# Nanobody designs against a Pseudonocardia WXG100 protein

The starting nanobody lay across a mostly helical face of a WXG100 family type VII secretion target from Pseudonocardia. All structures and binding effects here are model predictions, and experiments might show otherwise.

Target: MTDYPPATMRVSPRALPAMRAAYDRALDDLGAELRALRDVGHLAGPWLGDPVSQETFEFYNRRVMDAPDGPYHALLAYEAELVRVRDQLATMEADYRRTEGENVELWGRRL

Starting nanobody: QVQLQESGGGLVQPGGSLRLSCAASGTIFRLQALGWYRQAPGKERELVASISARGLTGYAESVEGRFTISRDNVKNTLYLQMNSLKPEDTAMYYCRDFVSGSWGQGTQVTVSS

Here is the predicted structure of the unmutated complex.
């Protein structure tokens, strides 16, 4: 089970862009892994050329891609949870930027 | 709690088309990772198509180019457009939410002359 930040969390406004960016990078890495797993599952098994390679391809699809408790499904679920946290951080970031924009507008009128 | 309800199955001739629907509730639909499985009599369930939370689609080799997975966030509905259907596509079709692990009850697709 992967640890996630709480659904509602308190962070320094200065940390929010870096935290959101870190989740974006993690999601990019995970997306690359999901694409890799998917693409291996599309390999033309007959083209592997021998019984061991064919049996490995069939095992890969059954255990890695198709199994409901397998790695592909686990990564899909993990991605969905990372997206949820990333979206929460992005919402917090937007709220701070809106509040900060209002303060900058007020300061600009004084200046 | 995620709840899933499939519909749209039926009897169709080879070469025909069907669109399956899966109505989802109980989570924020746009954040879900969802998929379609099928199970023919005497066989294990196999993954047919998947769509990740960020929209990455994947297809079993046997259906690629013929089936299209999609979702509608307004209707909270997952779709499987099935074209150029073959007798080998005959199976019970299930949708699944990968986050909760929940399954629907299934909808039968039968492709025969």
């Amino acid at each position: 089970m992967t640890d996630y930040p709480p659904a509602t969390m308190r962070v320094s406004p200065r940390a929010l862009p870096a935290m959101r960016a870190a989740y974006d990078r993690a999601l990019d890495d995970l997306g690359a892994e999901l694409r890799a797993l998917r693409d291996v599952g599309h390999l033309a098994g007959p083209w592997l050329g021998d019984p061991v390679s064919q049996e490995t391809f069939e095992f890969y699809n059954r255990r890695v891609m198709d199994a409901p408790d397998g790695p592909y499904h686990a990564l899909l679920a993990y991605e969905a949870e990372l997206v949820r946290v990333r979206d929460q951080l992005a919402t917090m970031e937007a709220d701070y930027r809106r509040t900060e924009g209002e303060n900058v507008e007020l300061w600009g009128r004084r200046l | 709690q995620v709840q899933l309800q499939e519909s749209g199955g039926g009897l169709v001739q080879p070469g025909g088309s069907l669109r399956l629907s899966c109505a989802a509730s109980g989570t924020i639909f746009r954040l879900q990772a969802l998929g379609w499985y099928r199970q023919a009599p005497g066989k294990e369930r196999e993954l047919v198509a998947s769509i990740s939370a960020r929209g990455l689609t994947g297809y079993a080799e046997s259906v690629e180019g013929r089936f299209t997975i999609s979702r509608d966030n307004v209707k909270n509905t997952l779709y499987l457009q099935m074209n150029s259907l073959k007798p080998e596509d005959t199976a019970m079709y299930y949708c699944r939410d990968f986050v909760s692990g929940s399954w629907g009850q299934g909808t039968q697709v039968t492709v025969s002359s």

Numbering runs sequentially along each chain, without an antibody scheme. The nanobody's CDR1 (Leu31, Ala33) met target Arg84 and Leu76. CDR2 (Ser50 to Tyr59) reached target Leu27 to His42, plus Tyr72 and Glu79. CDR3 (Arg96, Phe98) and nearby framework residues covered target Pro68 and His73.

Every change was made in the nanobody, and each design was compared with the template, the best design so far.

## Design 1: tyrosine 59 to arginine, phenylalanine 98 to leucine

Tyr59 in CDR2 had a backbone hydrogen bond to target His42, while Phe98 in CDR3 rested against target His73 and Leu76. The pair was predicted to be strongly deleterious. No reliable pose emerged, possibly because leucine covered less surface than the ring.

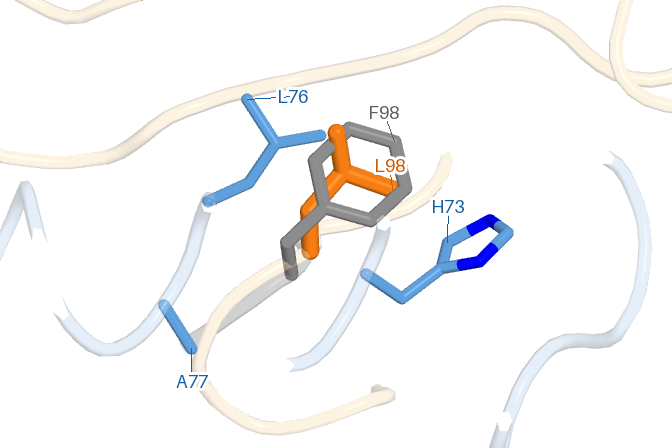
Phenylalanine 98 to leucine, overlaid on the template pose near His73 and Leu76, with the old side chain gray, the new orange and target residues blue. Each close-up shows one of several predicted models, with close polar atoms joined by dashes; the text goes by what most predictions agree on, which may be fewer bonds.

## Design 2: serine 52 to alanine, phenylalanine 98 to leucine, valine 99 to isoleucine

Ser52 in CDR2 hydrogen-bonded to target Glu79, Phe98 met His73 and Leu76, and Val99 grazed Ala77, Ala80 and Glu81. A much weaker binder was expected. Its placement was uncertain; losing both a hydroxyl and a ring may have contributed.

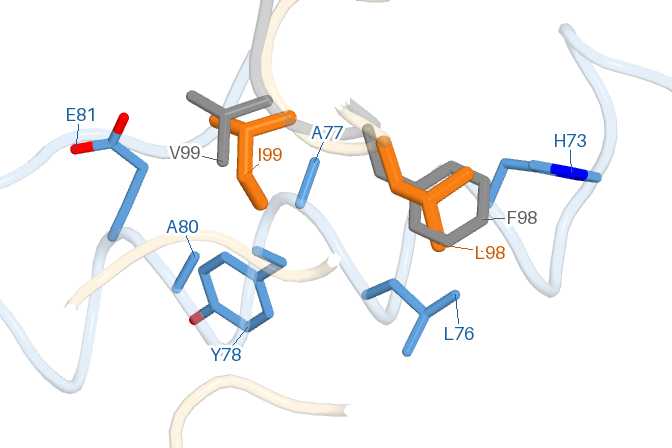
Valine 99 to isoleucine and phenylalanine 98 to leucine, overlaid near target His73, Leu76 and Ala77.

## Design 3: threonine 57 to glutamate, glycine 58 to tyrosine, tyrosine 59 to methionine

In CDR2, the backbones of Thr57 and Tyr59 bonded to target Arg38 and His42, while Gly58 scarcely reached Arg38. These changes were expected to enhance affinity, and the design became the template. Both backbone bonds survived, and Tyr58 settled against target Arg38, Met65 and Tyr72. Filling the space beside glycine plausibly helped, though no change was tested alone.

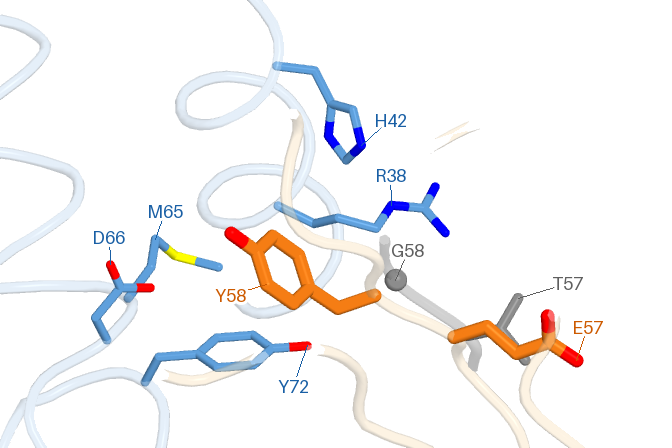
Glycine 58 to tyrosine and threonine 57 to glutamate, near target Arg38, Met65 and Tyr72.

## Design 4: serine 52 to lysine, leucine 56 to valine

Ser52 bonded to target Glu79, and CDR2's Leu56 leaned on Leu34, Arg35 and Arg38. The changes were expected to hurt badly. The model could not place the nanobody convincingly. Lysine may have been too long despite its complementary charge, or valine too short.

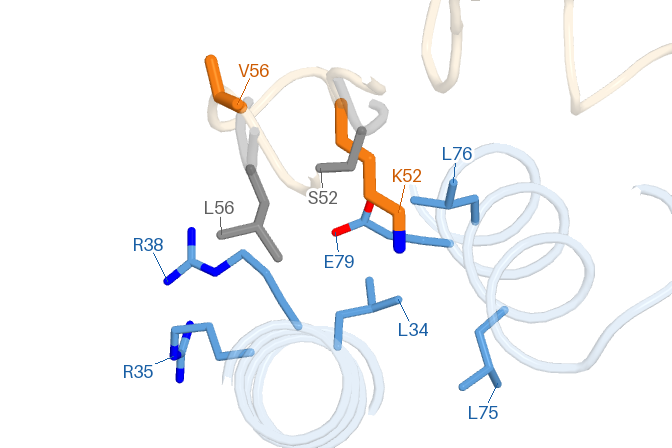
Serine 52 to lysine and leucine 56 to valine, overlaid near target Leu34, Arg35 and Glu79.

## Design 5: leucine 31 to tyrosine, alanine 53 to valine

Leu31 in CDR1 touched target Arg84; Ala53 in CDR2 touched Ala80 and made a backbone bond to Glu79. The pair was predicted to be beneficial and was carried forward. Tyr31 spanned target Val83, Arg84 and Asp87, hydrogen-bonding to the last, while Val53 covered Glu79, Ala80 and Val83. The nanobody's Arg54 moved its salt bridge from target Asp28 to Glu79. Broader coverage of this helix probably explained the gain.

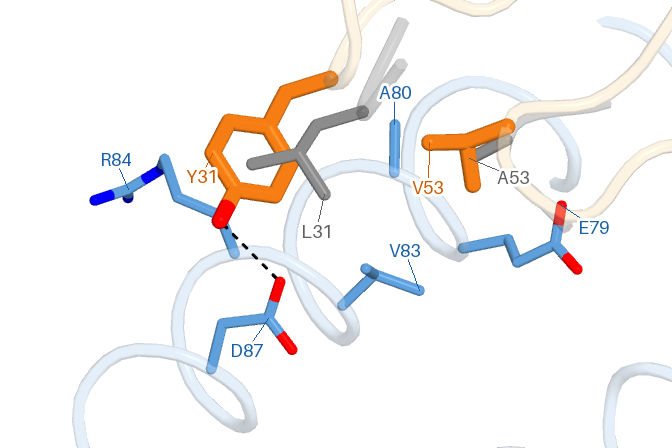
Leucine 31 to tyrosine and alanine 53 to valine, against target Glu79, Val83 and Asp87.

## Design 6: serine 52 to phenylalanine, leucine 56 to glutamate

Ser52 supplied a hydrogen bond to target Glu79, and Leu56 contacted Leu34 and Arg35. Affinity was expected to fall sharply. No dependable pose remained, perhaps because the ring crowded the interface or glutamate suited nonpolar Leu34 poorly.

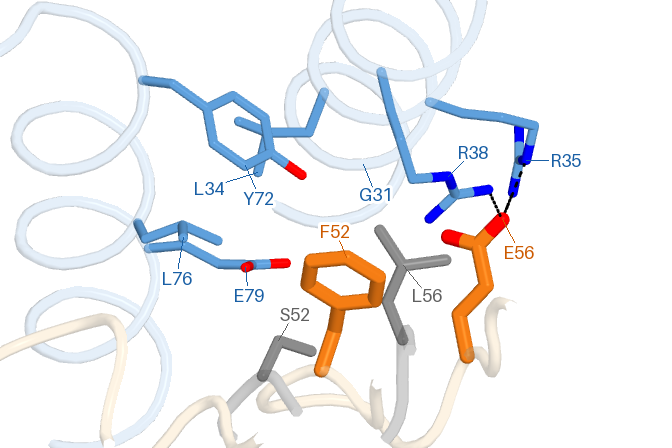
Serine 52 to phenylalanine and leucine 56 to glutamate, near target Leu34, Arg35 and Glu79.

## Design 7: leucine 56 to lysine, glutamate 57 to aspartate

Leu56 lay against target Leu34 and Arg35, and Glu57's backbone bonded to Arg38. This was expected to be a far weaker binder. The pose was unresolved; lysine may have been repelled by the target's arginines.

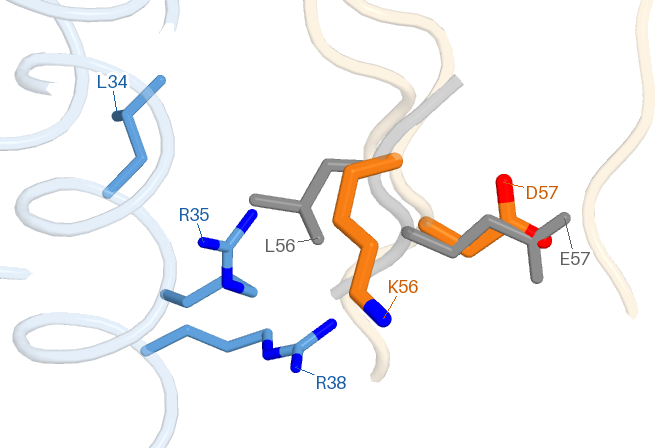
Leucine 56 to lysine and glutamate 57 to aspartate, overlaid near target Leu34, Arg35 and Arg38.

## Design 8: valine 53 to tryptophan, methionine 59 to leucine

Val53 nestled against target Glu79, Ala80 and Val83, while Met59's backbone bonded to His42. The prediction was strongly deleterious. No credible complex formed, and tryptophan's bulk was a likely cause.

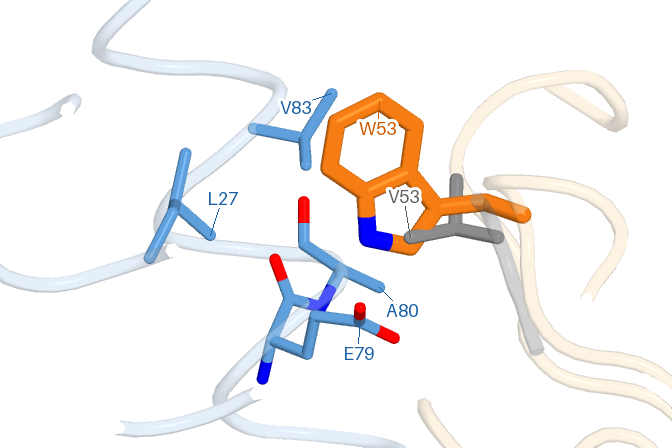
Valine 53 to tryptophan, overlaid near target Glu79, Ala80 and Val83.

## Design 9: tyrosine 31 to isoleucine, valine 53 to glycine, phenylalanine 98 to threonine

Tyr31 and Val53 covered the target helix from Glu79 to Asp87, and Phe98 met His73 and Leu76. Together the changes were expected to reduce affinity greatly. Shrinking all three probably removed too much contact surface, and the pose became uncertain.

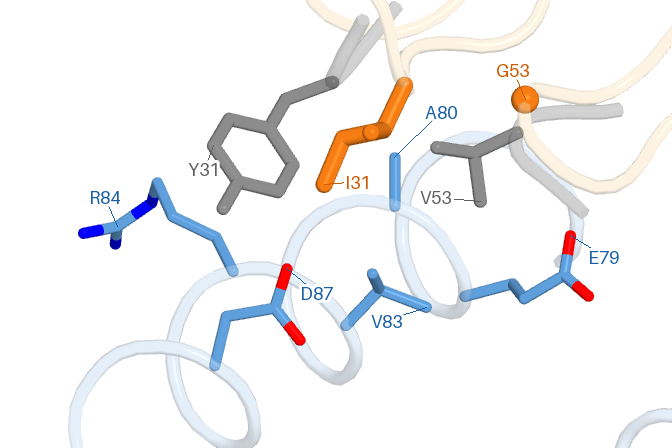
Tyrosine 31 to isoleucine and valine 53 to glycine, overlaid near target Ala80, Val83 and Asp87.

## Design 10: tyrosine 31 to aspartate, leucine 56 to lysine

Tyr31 bonded to target Asp87, and Leu56 touched Leu34 and Arg35. The pair was expected to hurt severely. The model found no trustworthy arrangement, possibly because each new side chain faced a like charge.

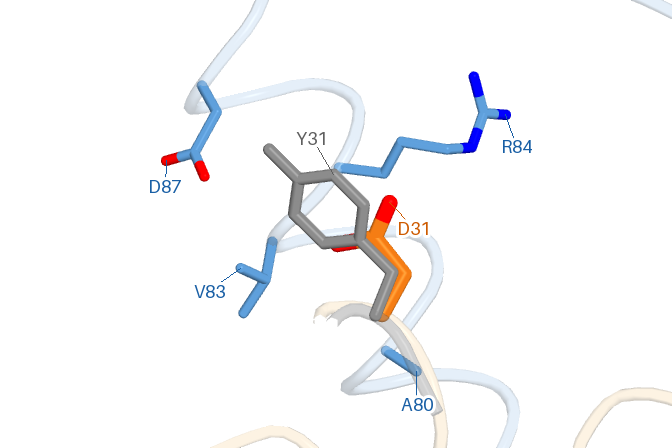
Tyrosine 31 to aspartate, overlaid near target Arg84 and Asp87.

## Design 11: tyrosine 31 to glutamine, leucine 56 to asparagine, arginine 96 to glutamine

Tyr31 covered target Val83, Arg84 and Asp87, Leu56 met Leu34 and Arg35, and CDR3's Arg96 touched Pro68 and bonded to its backbone. A weaker binder was expected. Gln31 made no lasting contact, while Asn56 and Gln96 hydrogen-bonded to target Arg35 and His73, respectively. Those bonds apparently could not replace the lost packing.

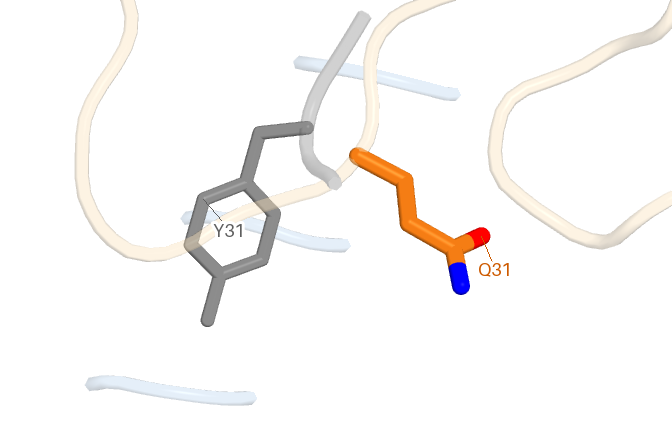
Tyrosine 31 to glutamine, with the template overlaid on the new pose and no target residue near enough to draw.

## Design 12: serine 52 to glutamine, tyrosine 58 to phenylalanine

Ser52 bonded to target Glu79, and Tyr58 pressed against Arg38 and Met65. The combination was predicted to be highly deleterious. No convincing pose was found; glutamine may have overfilled serine's space, though the missing tyrosine hydroxyl could also have mattered.

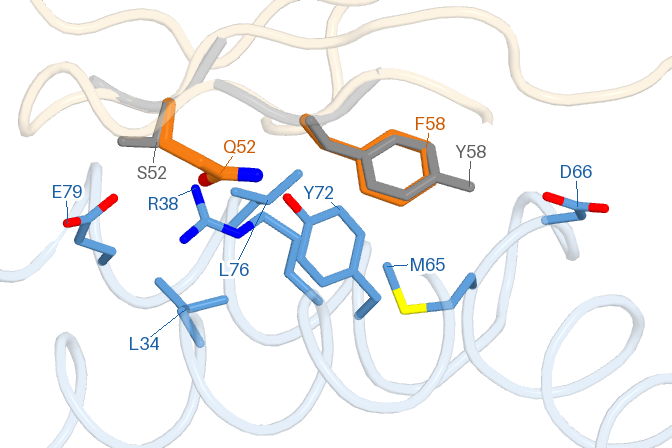
Tyrosine 58 to phenylalanine and serine 52 to glutamine, overlaid near target Arg38, Met65 and Glu79.

## Design 13: tyrosine 31 to glycine, alanine 33 to serine, glutamate 57 to aspartate

Tyr31 spanned target Val83, Arg84 and Asp87, Ala33 touched Leu76, and Glu57's backbone bonded to Arg38. A large loss of affinity was expected. The nanobody had no settled position, plausibly because CDR1 had lost its ring and gained polarity beside target Leu76.

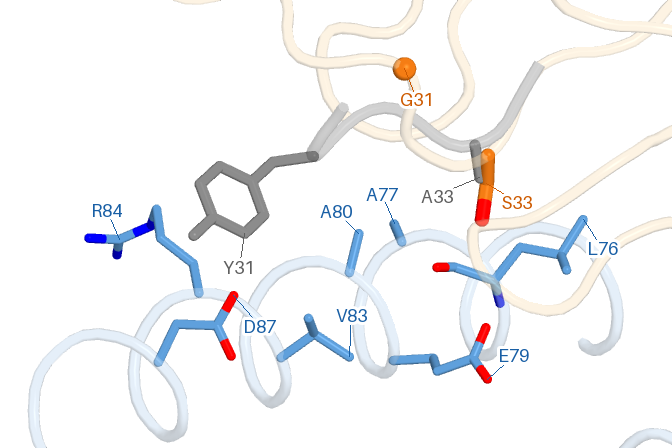
Tyrosine 31 to glycine and alanine 33 to serine, overlaid near target Leu76, Arg84 and Asp87.

## Design 14: arginine 96 to methionine, phenylalanine 98 to tyrosine

Arg96 held target Pro68 through packing and a bond to its backbone, while Phe98 lay on His73 and Leu76. The changes were expected to help, giving a new template. Both new residues contacted target Pro68, and Tyr98 also touched and hydrogen-bonded to His73. The nanobody's Ser50 gained a bond to His73, its Tyr37 switched from His73 to Asp66's backbone, and Met59 lost its bond to His42. The benefit may have come from this whole rearrangement.

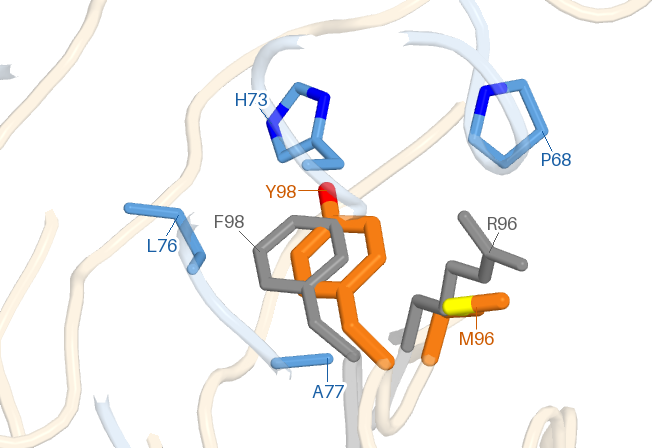
Phenylalanine 98 to tyrosine and arginine 96 to methionine, beside target Pro68 and His73.

## Design 15: serine 52 to threonine, tyrosine 98 to isoleucine

Ser52 touched target Leu76 and bonded to Glu79; Tyr98 engaged Pro68 and His73. The pair was expected to reduce affinity. Thr52 kept serine's contacts, but Ile98, resting on target His73 and Leu76, lost Pro68 and the hydrogen bond. Ser50 also lost its bond to target His73, making the ring's removal the likelier cause.

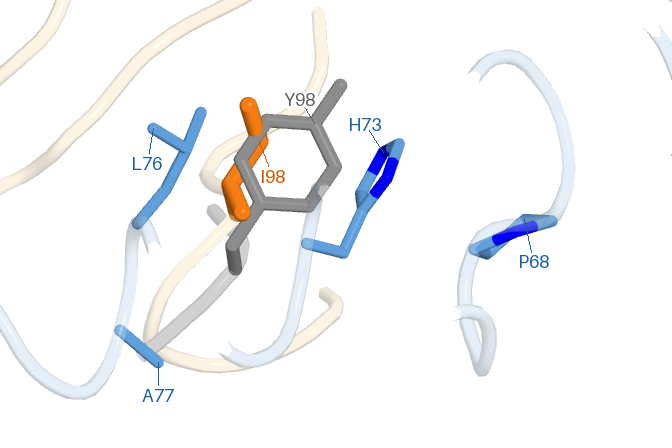
Tyrosine 98 to isoleucine, near target Pro68, His73 and Leu76.

## Design 16: serine 52 to threonine, methionine 59 to tyrosine, valine 99 to threonine

Ser52 contacted target Leu76 and Glu79, Met59 only brushed His42, and Val99 touched Ala77. The set was predicted to be neutral, and the template stayed. Tyr59 and Thr99 made only marginal contacts. Thr52 kept target Leu76 but lost the Glu79 bond, perhaps offset by a new one from Val53's backbone.

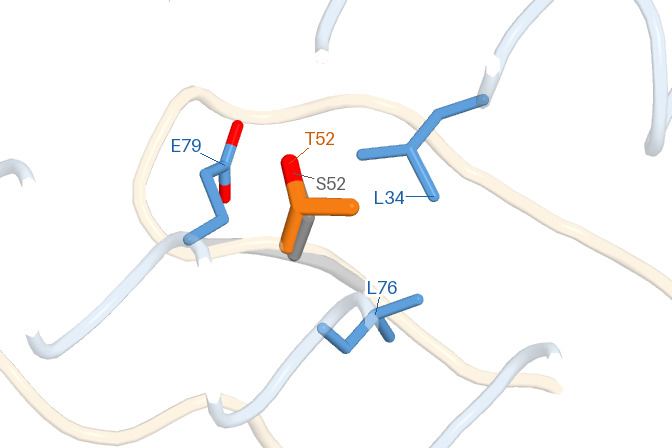
Serine 52 to threonine, near target Leu76 and Glu79.

## Design 17: tyrosine 31 to methionine, tyrosine 98 to arginine

The tyrosines packed against the target and hydrogen-bonded to its Asp87 and His73, respectively. Replacing both was expected to give a much weaker binder. Met31 retained target Val83 and Arg84 but lost Asp87. Arg98 bonded to His73 and touched Leu76 but left Pro68, while the nanobody's Tyr37 and Ser50 lost their bonds. These losses probably contributed, without fully explaining so large a drop.

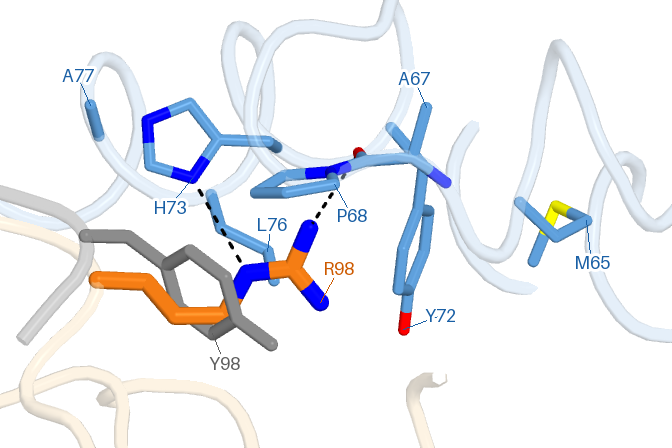
Tyrosine 98 to arginine, near target Pro68, His73 and Leu76.

## Design 18: tyrosine 31 to arginine, tyrosine 58 to phenylalanine

Tyr31 covered target Val83, Arg84 and Asp87; Tyr58 touched Arg38, His42, Met65 and Tyr72 and bonded to Asp66. The changes were expected to hurt. Arg31 formed a salt bridge with target Asp87 but approached Arg86, and Phe58 kept only Arg38 and Met65. Repulsion and reduced contact may have outweighed the bridge.

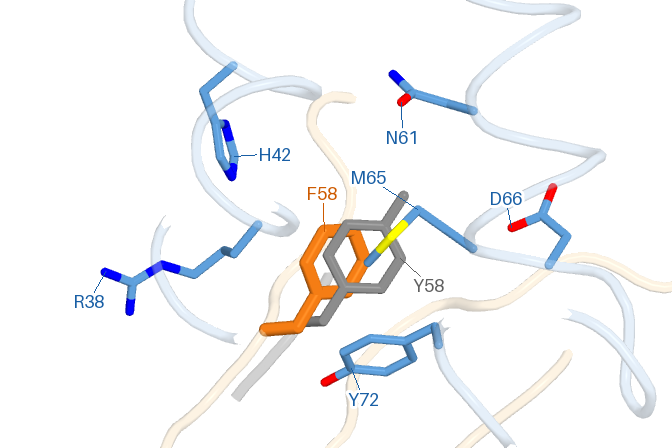
Tyrosine 58 to phenylalanine, near target Arg38, Met65 and Asp66.

## The final design

Design 14, which included the changes from designs 3 and 5, was best overall. Its interface was confidently modelled, and it was expected to be a far stronger binder than the start.

Final nanobody: QVQLQESGGGLVQPGGSLRLSCAASGTIFRYQALGWYRQAPGKERELVASISVRGLEYMAESVEGRFTISRDNVKNTLYLQMNSLKPEDTAMYYCMDYVSGSWGQGTQVTVSS

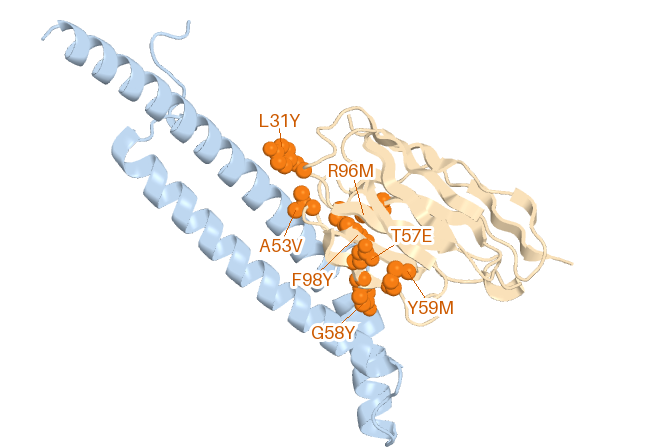
The final complex, with the target pale blue, the nanobody pale orange and changed side chains as orange spheres.

## What the target wants

The predictions favored three nanobody tyrosines, each combining packing with a hydrogen bond: Tyr31 by target Val83, Arg84 and Asp87, Tyr58 by Arg38, Met65 and Asp66, and Tyr98 by Pro68 and His73. Nonpolar Val53, Leu56 and Met96 supported them, against target Ala80, Leu34 and Pro68, respectively. Position 52 suited a small hydroxyl side chain near target Glu79, which also paired with the nanobody's Arg54. Position 57 bonded through its backbone, while 59 and 99 tolerated some variation.

Because changes came in groups, these preferences remain inferences. The predictions argued against bulk at 52 or 53, charged or polar residues at 56, aspartate at 57, and replacing any of the three tyrosines, even with a residue offering a salt bridge.